Q: The target is SsrA-binding protein, with this sequence: MSIIQNRKAFHDYFIEEKLEAGLVLEGWEVKAIRAGRVQLKESYVDWKNGAFWLIGCHITPLQSASTHVKPDPVRPRKLLMSQAEINRFIGKVERAGYTMMALDLHYTKGNVKAEVGLAKGKKLHDKRDTEKDREWQREKQRVMKNQRGAA

The binder is a nanobody, with this starting sequence: AVQLQASGGGFVQPGGSLRLSCAASGFTSEIRAMGWFRQAPGKEREFVSAINLSAGSTYYADSVKGRFTISRDNSKNTVYLQMNSLRAEDTATYYCAAAHLIAGLHEHRVHYWGQGTQVTVSS

How does it sit on the target?

A: It has no reliably predicted pose. The structures and binding effects described here may be plausible, but all are computed rather than measured. Residues are numbered sequentially along each chain, not by an antibody scheme.

Q: What happens on changing the binder's Gly104 to Asn, in CDR3?

A: Without a settled pose, Gly104 has no assignable contacts. The substitution is predicted to be harmless, with no clear gain. The pose remains uncertain, and the starting design stays.

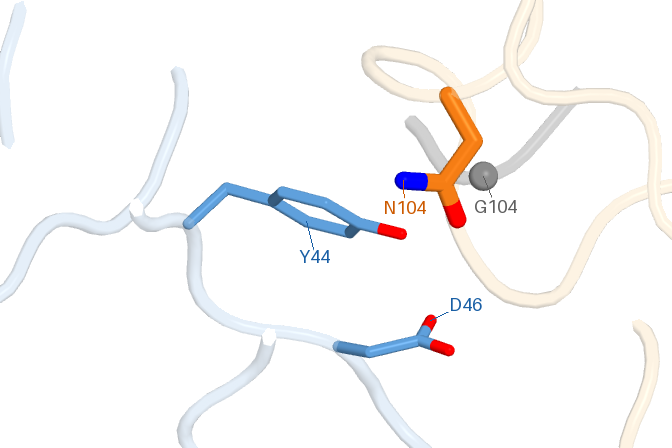
Gly104 to Asn, with the old residue gray, the new one orange, and target Tyr44 and Asp46 blue. Only one of the repeated predictions is pictured each time, with dashes for its possible hydrogen bonds; a bond that most other predictions lack is treated as absent in the text.

Q: And His106 to Tyr, in the same loop?

A: The histidine's contacts are equally unknown. The modelled interaction gets stronger, making this mutant the best design so far. Tyr106 rests against target Gly97 and hydrogen-bonds to the backbone of target Tyr98, which may help settle the loop.

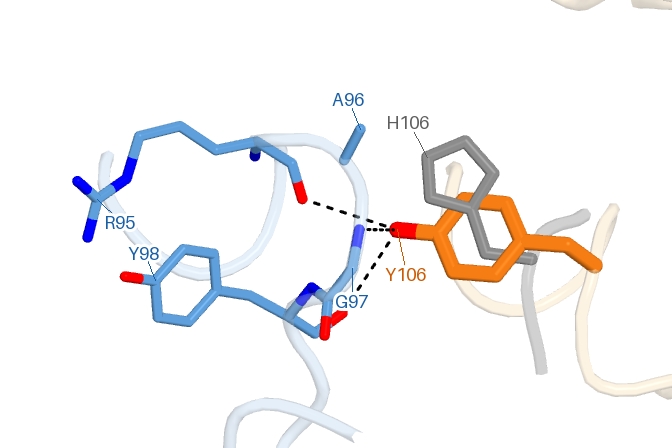
His106 to Tyr, overlaid, with target Arg95, Ala96, Gly97 and Tyr98.

Q: Building on that, what about Arg32 to Ser in CDR1?

A: Arg32 lies against target Trp47, Ile90 and Glu94, forming a salt bridge with the glutamate. Serine is predicted to be very harmful, so arginine stays. The mutant has no dependable pose, probably because serine lacks both the reach and the charge.

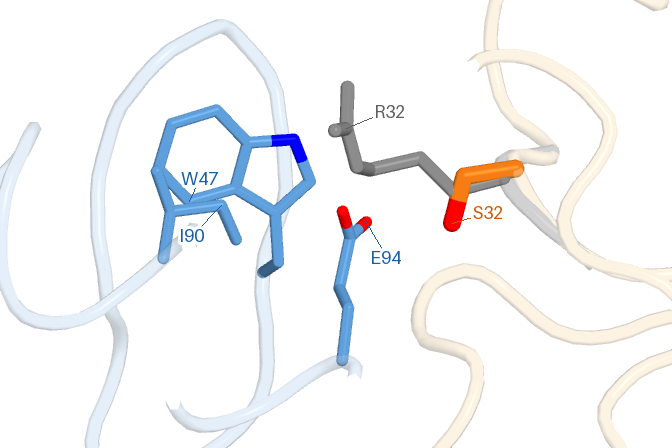
Arg32 to Ser, overlaid, with target Trp47, Ile90 and Glu94.

Q: How does Arg109 to Tyr fare in CDR3?

A: Arg109 leans on target Tyr44. Tyrosine is predicted to diminish binding sharply and is dropped. No clear pose emerges, suggesting that a rigid ring cannot replace the flexible, charged chain.

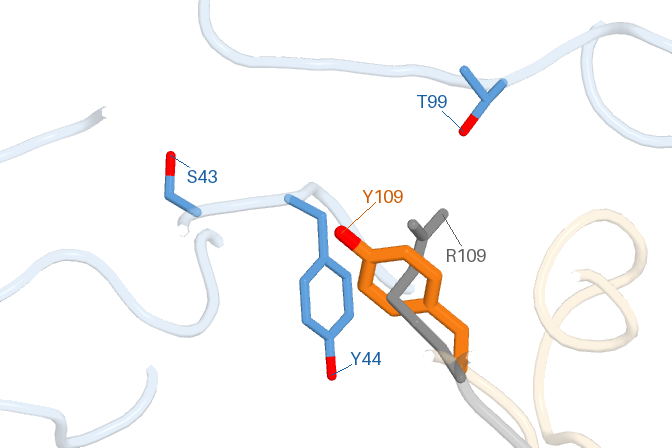
Arg109 to Tyr, overlaid, with target Ser43, Tyr44 and Thr99.

Q: What does Gly104 to Asn do with the binder's Tyr106 present?

A: Gly104 has no consistent partner here. Asparagine is predicted to be helpful and is kept. It grazes target Asp46, while the pose shifts and binder Leu101 leaves that aspartate. The substitution's value apparently depends on the surrounding loop.

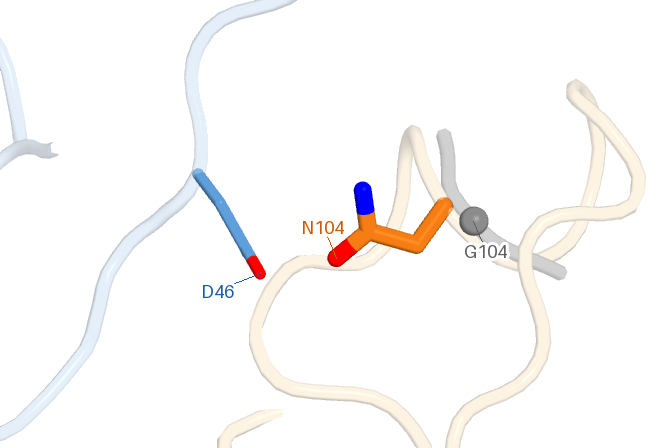
Gly104 to Asn, overlaid, with target Asp46.

Q: What about Glu30 to Asp in CDR1?

A: Glu30 only brushes target Lys48. Aspartate is predicted to boost binding and carries forward. In a shifted pose, it sits against that lysine and hydrogen-bonds to the backbone of target Asn49. The shorter chain probably places the same charge better.

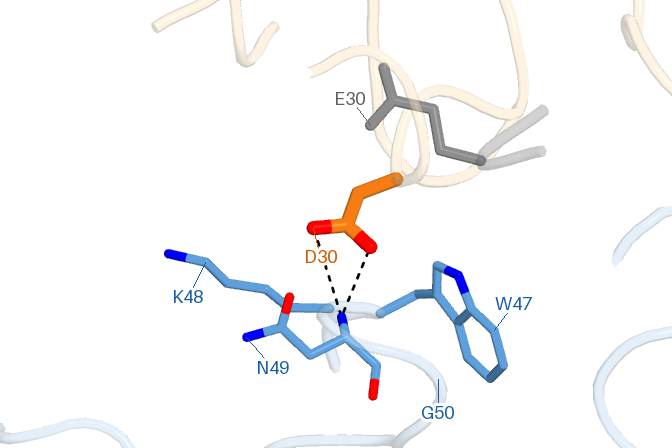
Glu30 to Asp, with target Trp47, Lys48 and Asn49.

Q: And Leu101 to His in CDR3?

A: Leu101 nestles against target Trp47. The modelled interaction gets much weaker, so leucine stays. The pose becomes uncertain, plausibly because polar histidine suits this hydrophobic spot poorly.

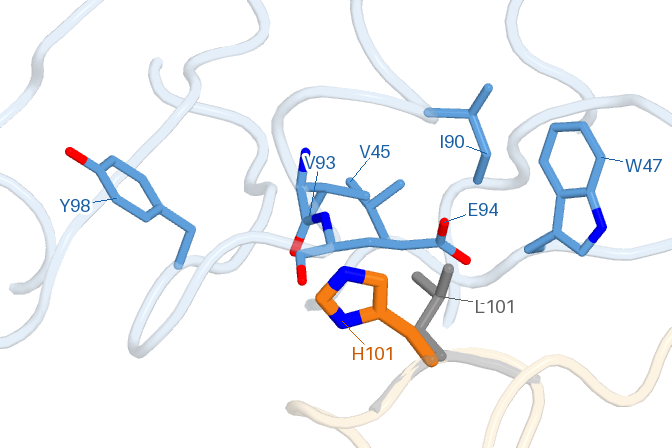
Leu101 to His, overlaid, with target Trp47, Ile90 and Val93.

Q: What does Arg32 to Trp do?

A: Arg32 still meets target Trp47 and Ile90 and pairs with Glu94. Tryptophan is predicted to be very harmful and is discarded. The binder has no reliable placement, perhaps because the ring adds bulk while removing the salt bridge.

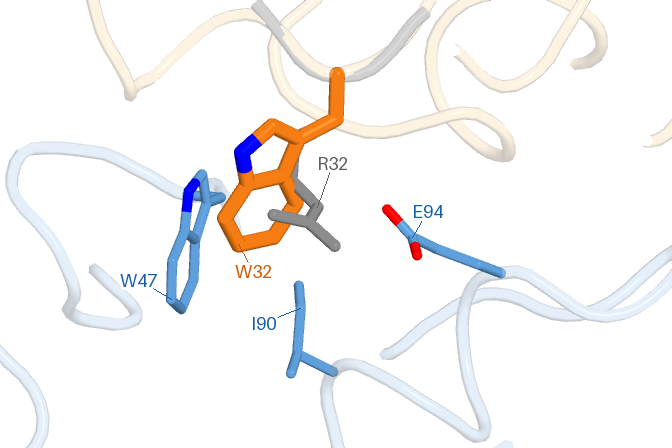
Arg32 to Trp, overlaid, with target Trp47, Ile90 and Glu94.

Q: And Arg32 to Glu?

A: Starting from those same contacts, glutamate is predicted to diminish binding greatly, so arginine remains. No settled pose appears, and the reversed charge would likely repel target Glu94.

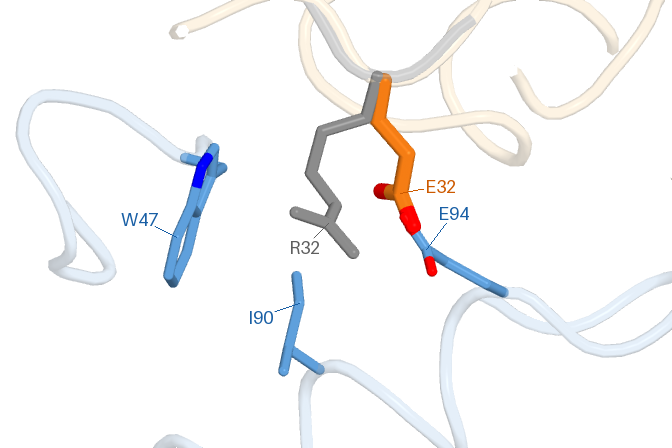
Arg32 to Glu, overlaid, with target Trp47, Ile90 and Glu94.

Q: How about Asn104 to Pro?

A: Asn104 lightly touches target Asp46. The modelled interaction gets far weaker, and asparagine is retained. The mutant lacks a clear pose. Proline restricts the backbone and has no amide hydrogen to donate, so it may distort CDR3.

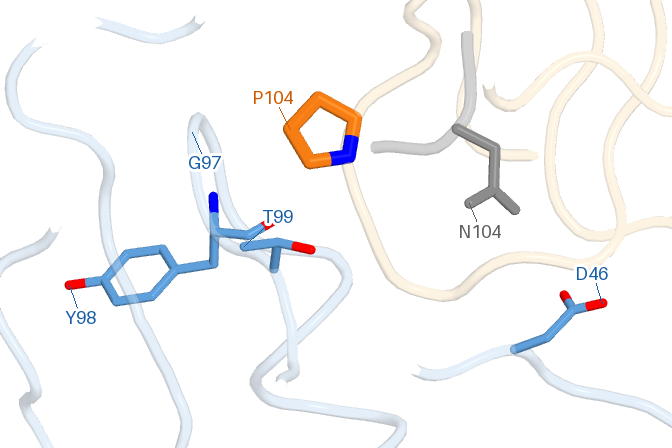
Asn104 to Pro, overlaid, with target Asp46, Gly97, Tyr98 and Thr99.

Q: What about Asn52 to Ala in CDR2?

A: Asn52 presses against target Glu94 and hydrogen-bonds to it. Alanine is predicted to be helpful and joins the best design so far. It only skims that glutamate, but the pose shifts: binder Ala55 meets target Arg95, while binder Tyr106 eases off target Gly97. The smaller side chain may permit a fit worth more than the lost bond.

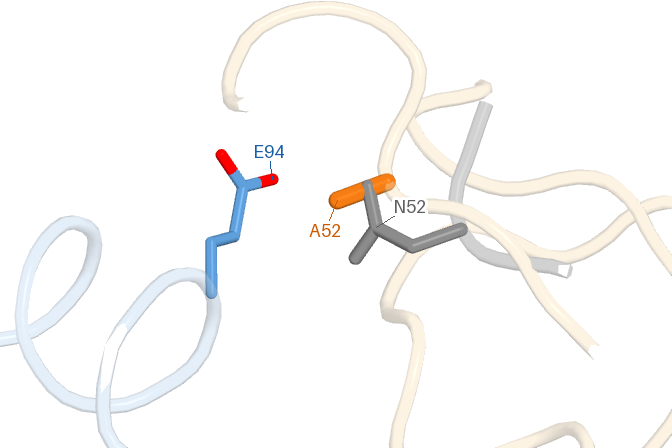
Asn52 to Ala, with target Glu94.

Q: What happens with Asp30 to Tyr?

A: Asp30 contacts target Lys48 and bonds to the backbone of target Asn49. Tyrosine is predicted to be very harmful and is not kept. The binder moves, and the ring merely grazes that asparagine. Losing the hydrogen bond and the charge beside the lysine is the likely cost.

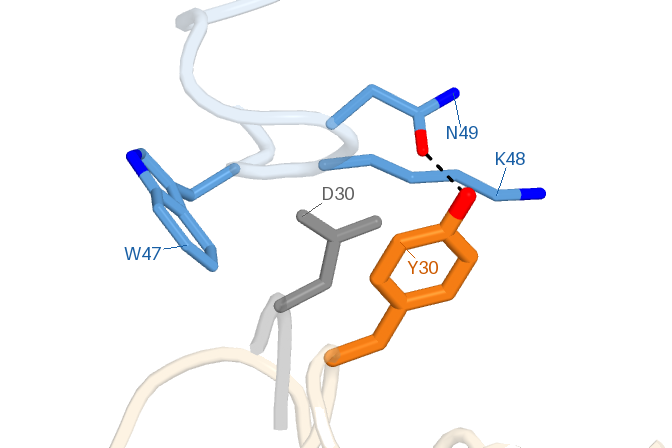
Asp30 to Tyr, overlaid, with target Trp47, Lys48 and Asn49.

Q: How does Arg32 to Met fare?

A: Arg32 rests on target Trp47 and Ile90 and keeps its salt bridge to Glu94. The modelled interaction gets weaker, so arginine stays. Methionine touches all three in a shifted pose, and binder Leu101 gains target Val93. A long, flexible chain seems to preserve packing without the charge, which could explain the milder loss than with serine, tryptophan or glutamate.

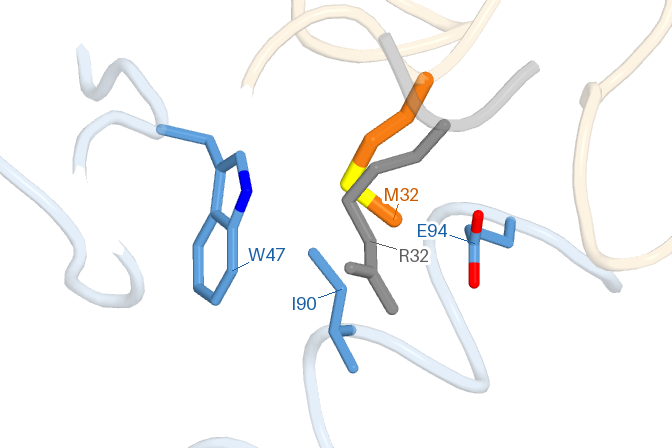
Arg32 to Met, with target Trp47, Ile90 and Glu94.

Q: And Ser57 to Arg in CDR2?

A: Ser57 hydrogen-bonds to the backbone of target Glu94. Arginine is predicted to diminish binding and is dropped. The pose changes, and it lies against target Arg95, apparently trading a hydrogen bond for an unfavorable meeting of like charges.

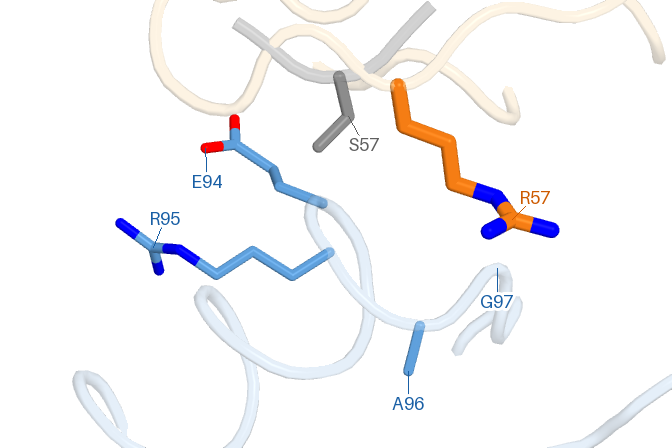
Ser57 to Arg, with target Glu94 and Arg95.

Q: What about Asp30 to Ile?

A: Asp30 still engages target Lys48 and the Asn49 backbone. The modelled interaction gets much weaker, so aspartate remains. With the binder shifted, isoleucine only brushes target Trp47 and Asn49. As with tyrosine, the missing carboxylate probably matters.

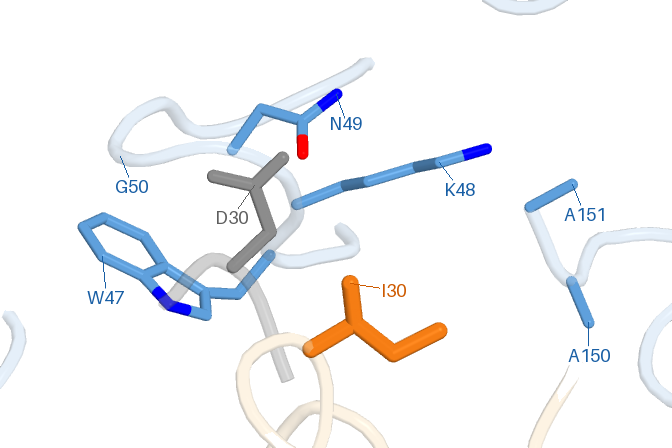
Asp30 to Ile, with target Trp47, Lys48 and Asn49.

Q: What does Leu101 to His do with the binder's Ala52 present?

A: Leu101 now sits against target Trp47 and Phe52. Histidine is again predicted to be very harmful and is rejected. The pose is unresolved, consistent with this aromatic patch preferring a nonpolar partner.

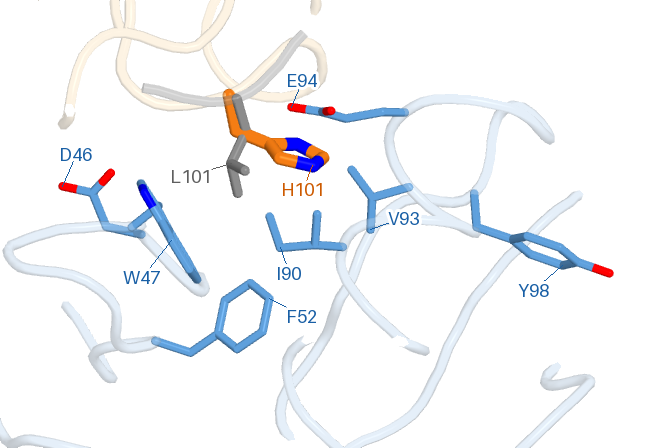
Leu101 to His, overlaid, with target Trp47, Phe52 and Val93.

Q: How about Tyr106 to Val?

A: Tyr106 now makes only glancing contact with target Gly97 and Tyr98. Valine is predicted to boost binding and is kept. It has no consistent partner, but the pose shifts so that binder Asn104 meets target Tyr44 and hydrogen-bonds to target Asp46 and the Val45 backbone. Binder His100 and Glu107 lose hydrogen bonds to target Asp46 and Thr99, respectively. Removing the ring may let the loop seat better overall.

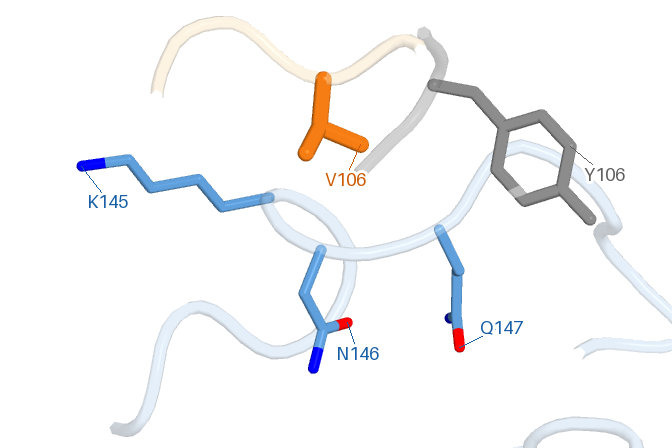
Tyr106 to Val, overlaid, with target Lys145, Asn146 and Gln147.

Q: And Leu105 to Phe in CDR3?

A: Leu105 makes no lasting contact with the target. The modelled interaction gets stronger, and phenylalanine carries forward, though it has no lasting contact either. As the pose shifts, binder Ala55 leaves target Arg95, and binder Tyr59 loses its contact with target Gly97 and its bond to the target's Glu94 backbone. These contacts do not explain the gain.

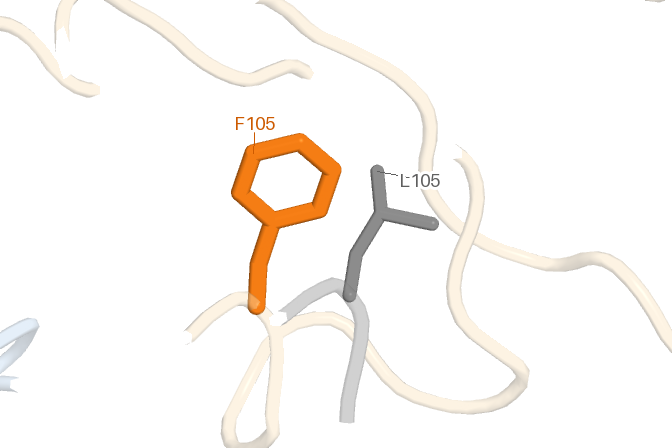
Leu105 to Phe, with no target residue near enough to draw.

Q: Which design is best overall?

A: The one combining Glu30 to Asp, Asn52 to Ala, Gly104 to Asn, Leu105 to Phe and His106 to Val. Its modelled interaction is far stronger than the starting design's, and its interface is confidently predicted.

Its sequence is: AVQLQASGGGFVQPGGSLRLSCAASGFTSDIRAMGWFRQAPGKEREFVSAIALSAGSTYYADSVKGRFTISRDNSKNTVYLQMNSLRAEDTATYYCAAAHLIANFVEHRVHYWGQGTQVTVSS

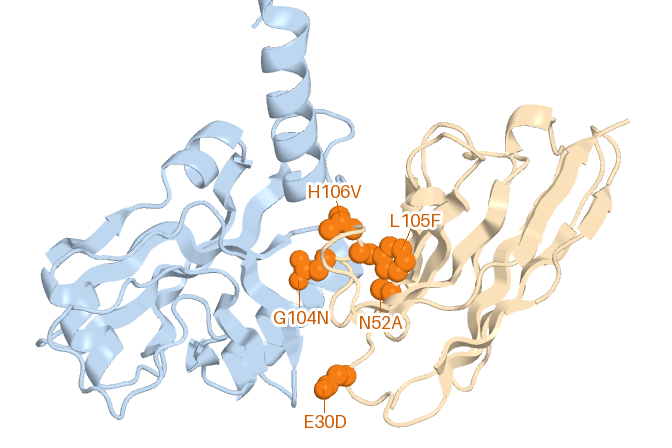
The whole final complex, with the target pale blue, the binder pale orange, and side chains that differ from the start as orange spheres.

Q: What does this target want from a binder?

A: The predictions favor hydrophobic packing around target Trp47, bordered by well-placed polar contacts. In CDR1, they favor arginine at 32, long enough to pack and charged to pair with target Glu94, and a short acid at 30 beside target Lys48 and Asn49. In CDR2, small Ala52, Ala55 and Ser57 fit around target Glu94.

In CDR3, nonpolar Leu101 covers target Trp47, Phe52 and Val93, Asn104 bonds to target Val45 and Asp46, and Arg109 rests on target Tyr44. Phe105 and Val106 are favored too, perhaps indirectly. Binder His100, Ile102, Ala103, His111 and framework Phe47 also make contacts, though no mutant tests them.

The predictions argue against removing the charges at binder positions 30 and 32, and against histidine at 101, proline at 104, arginine at 57 or tyrosine at 109.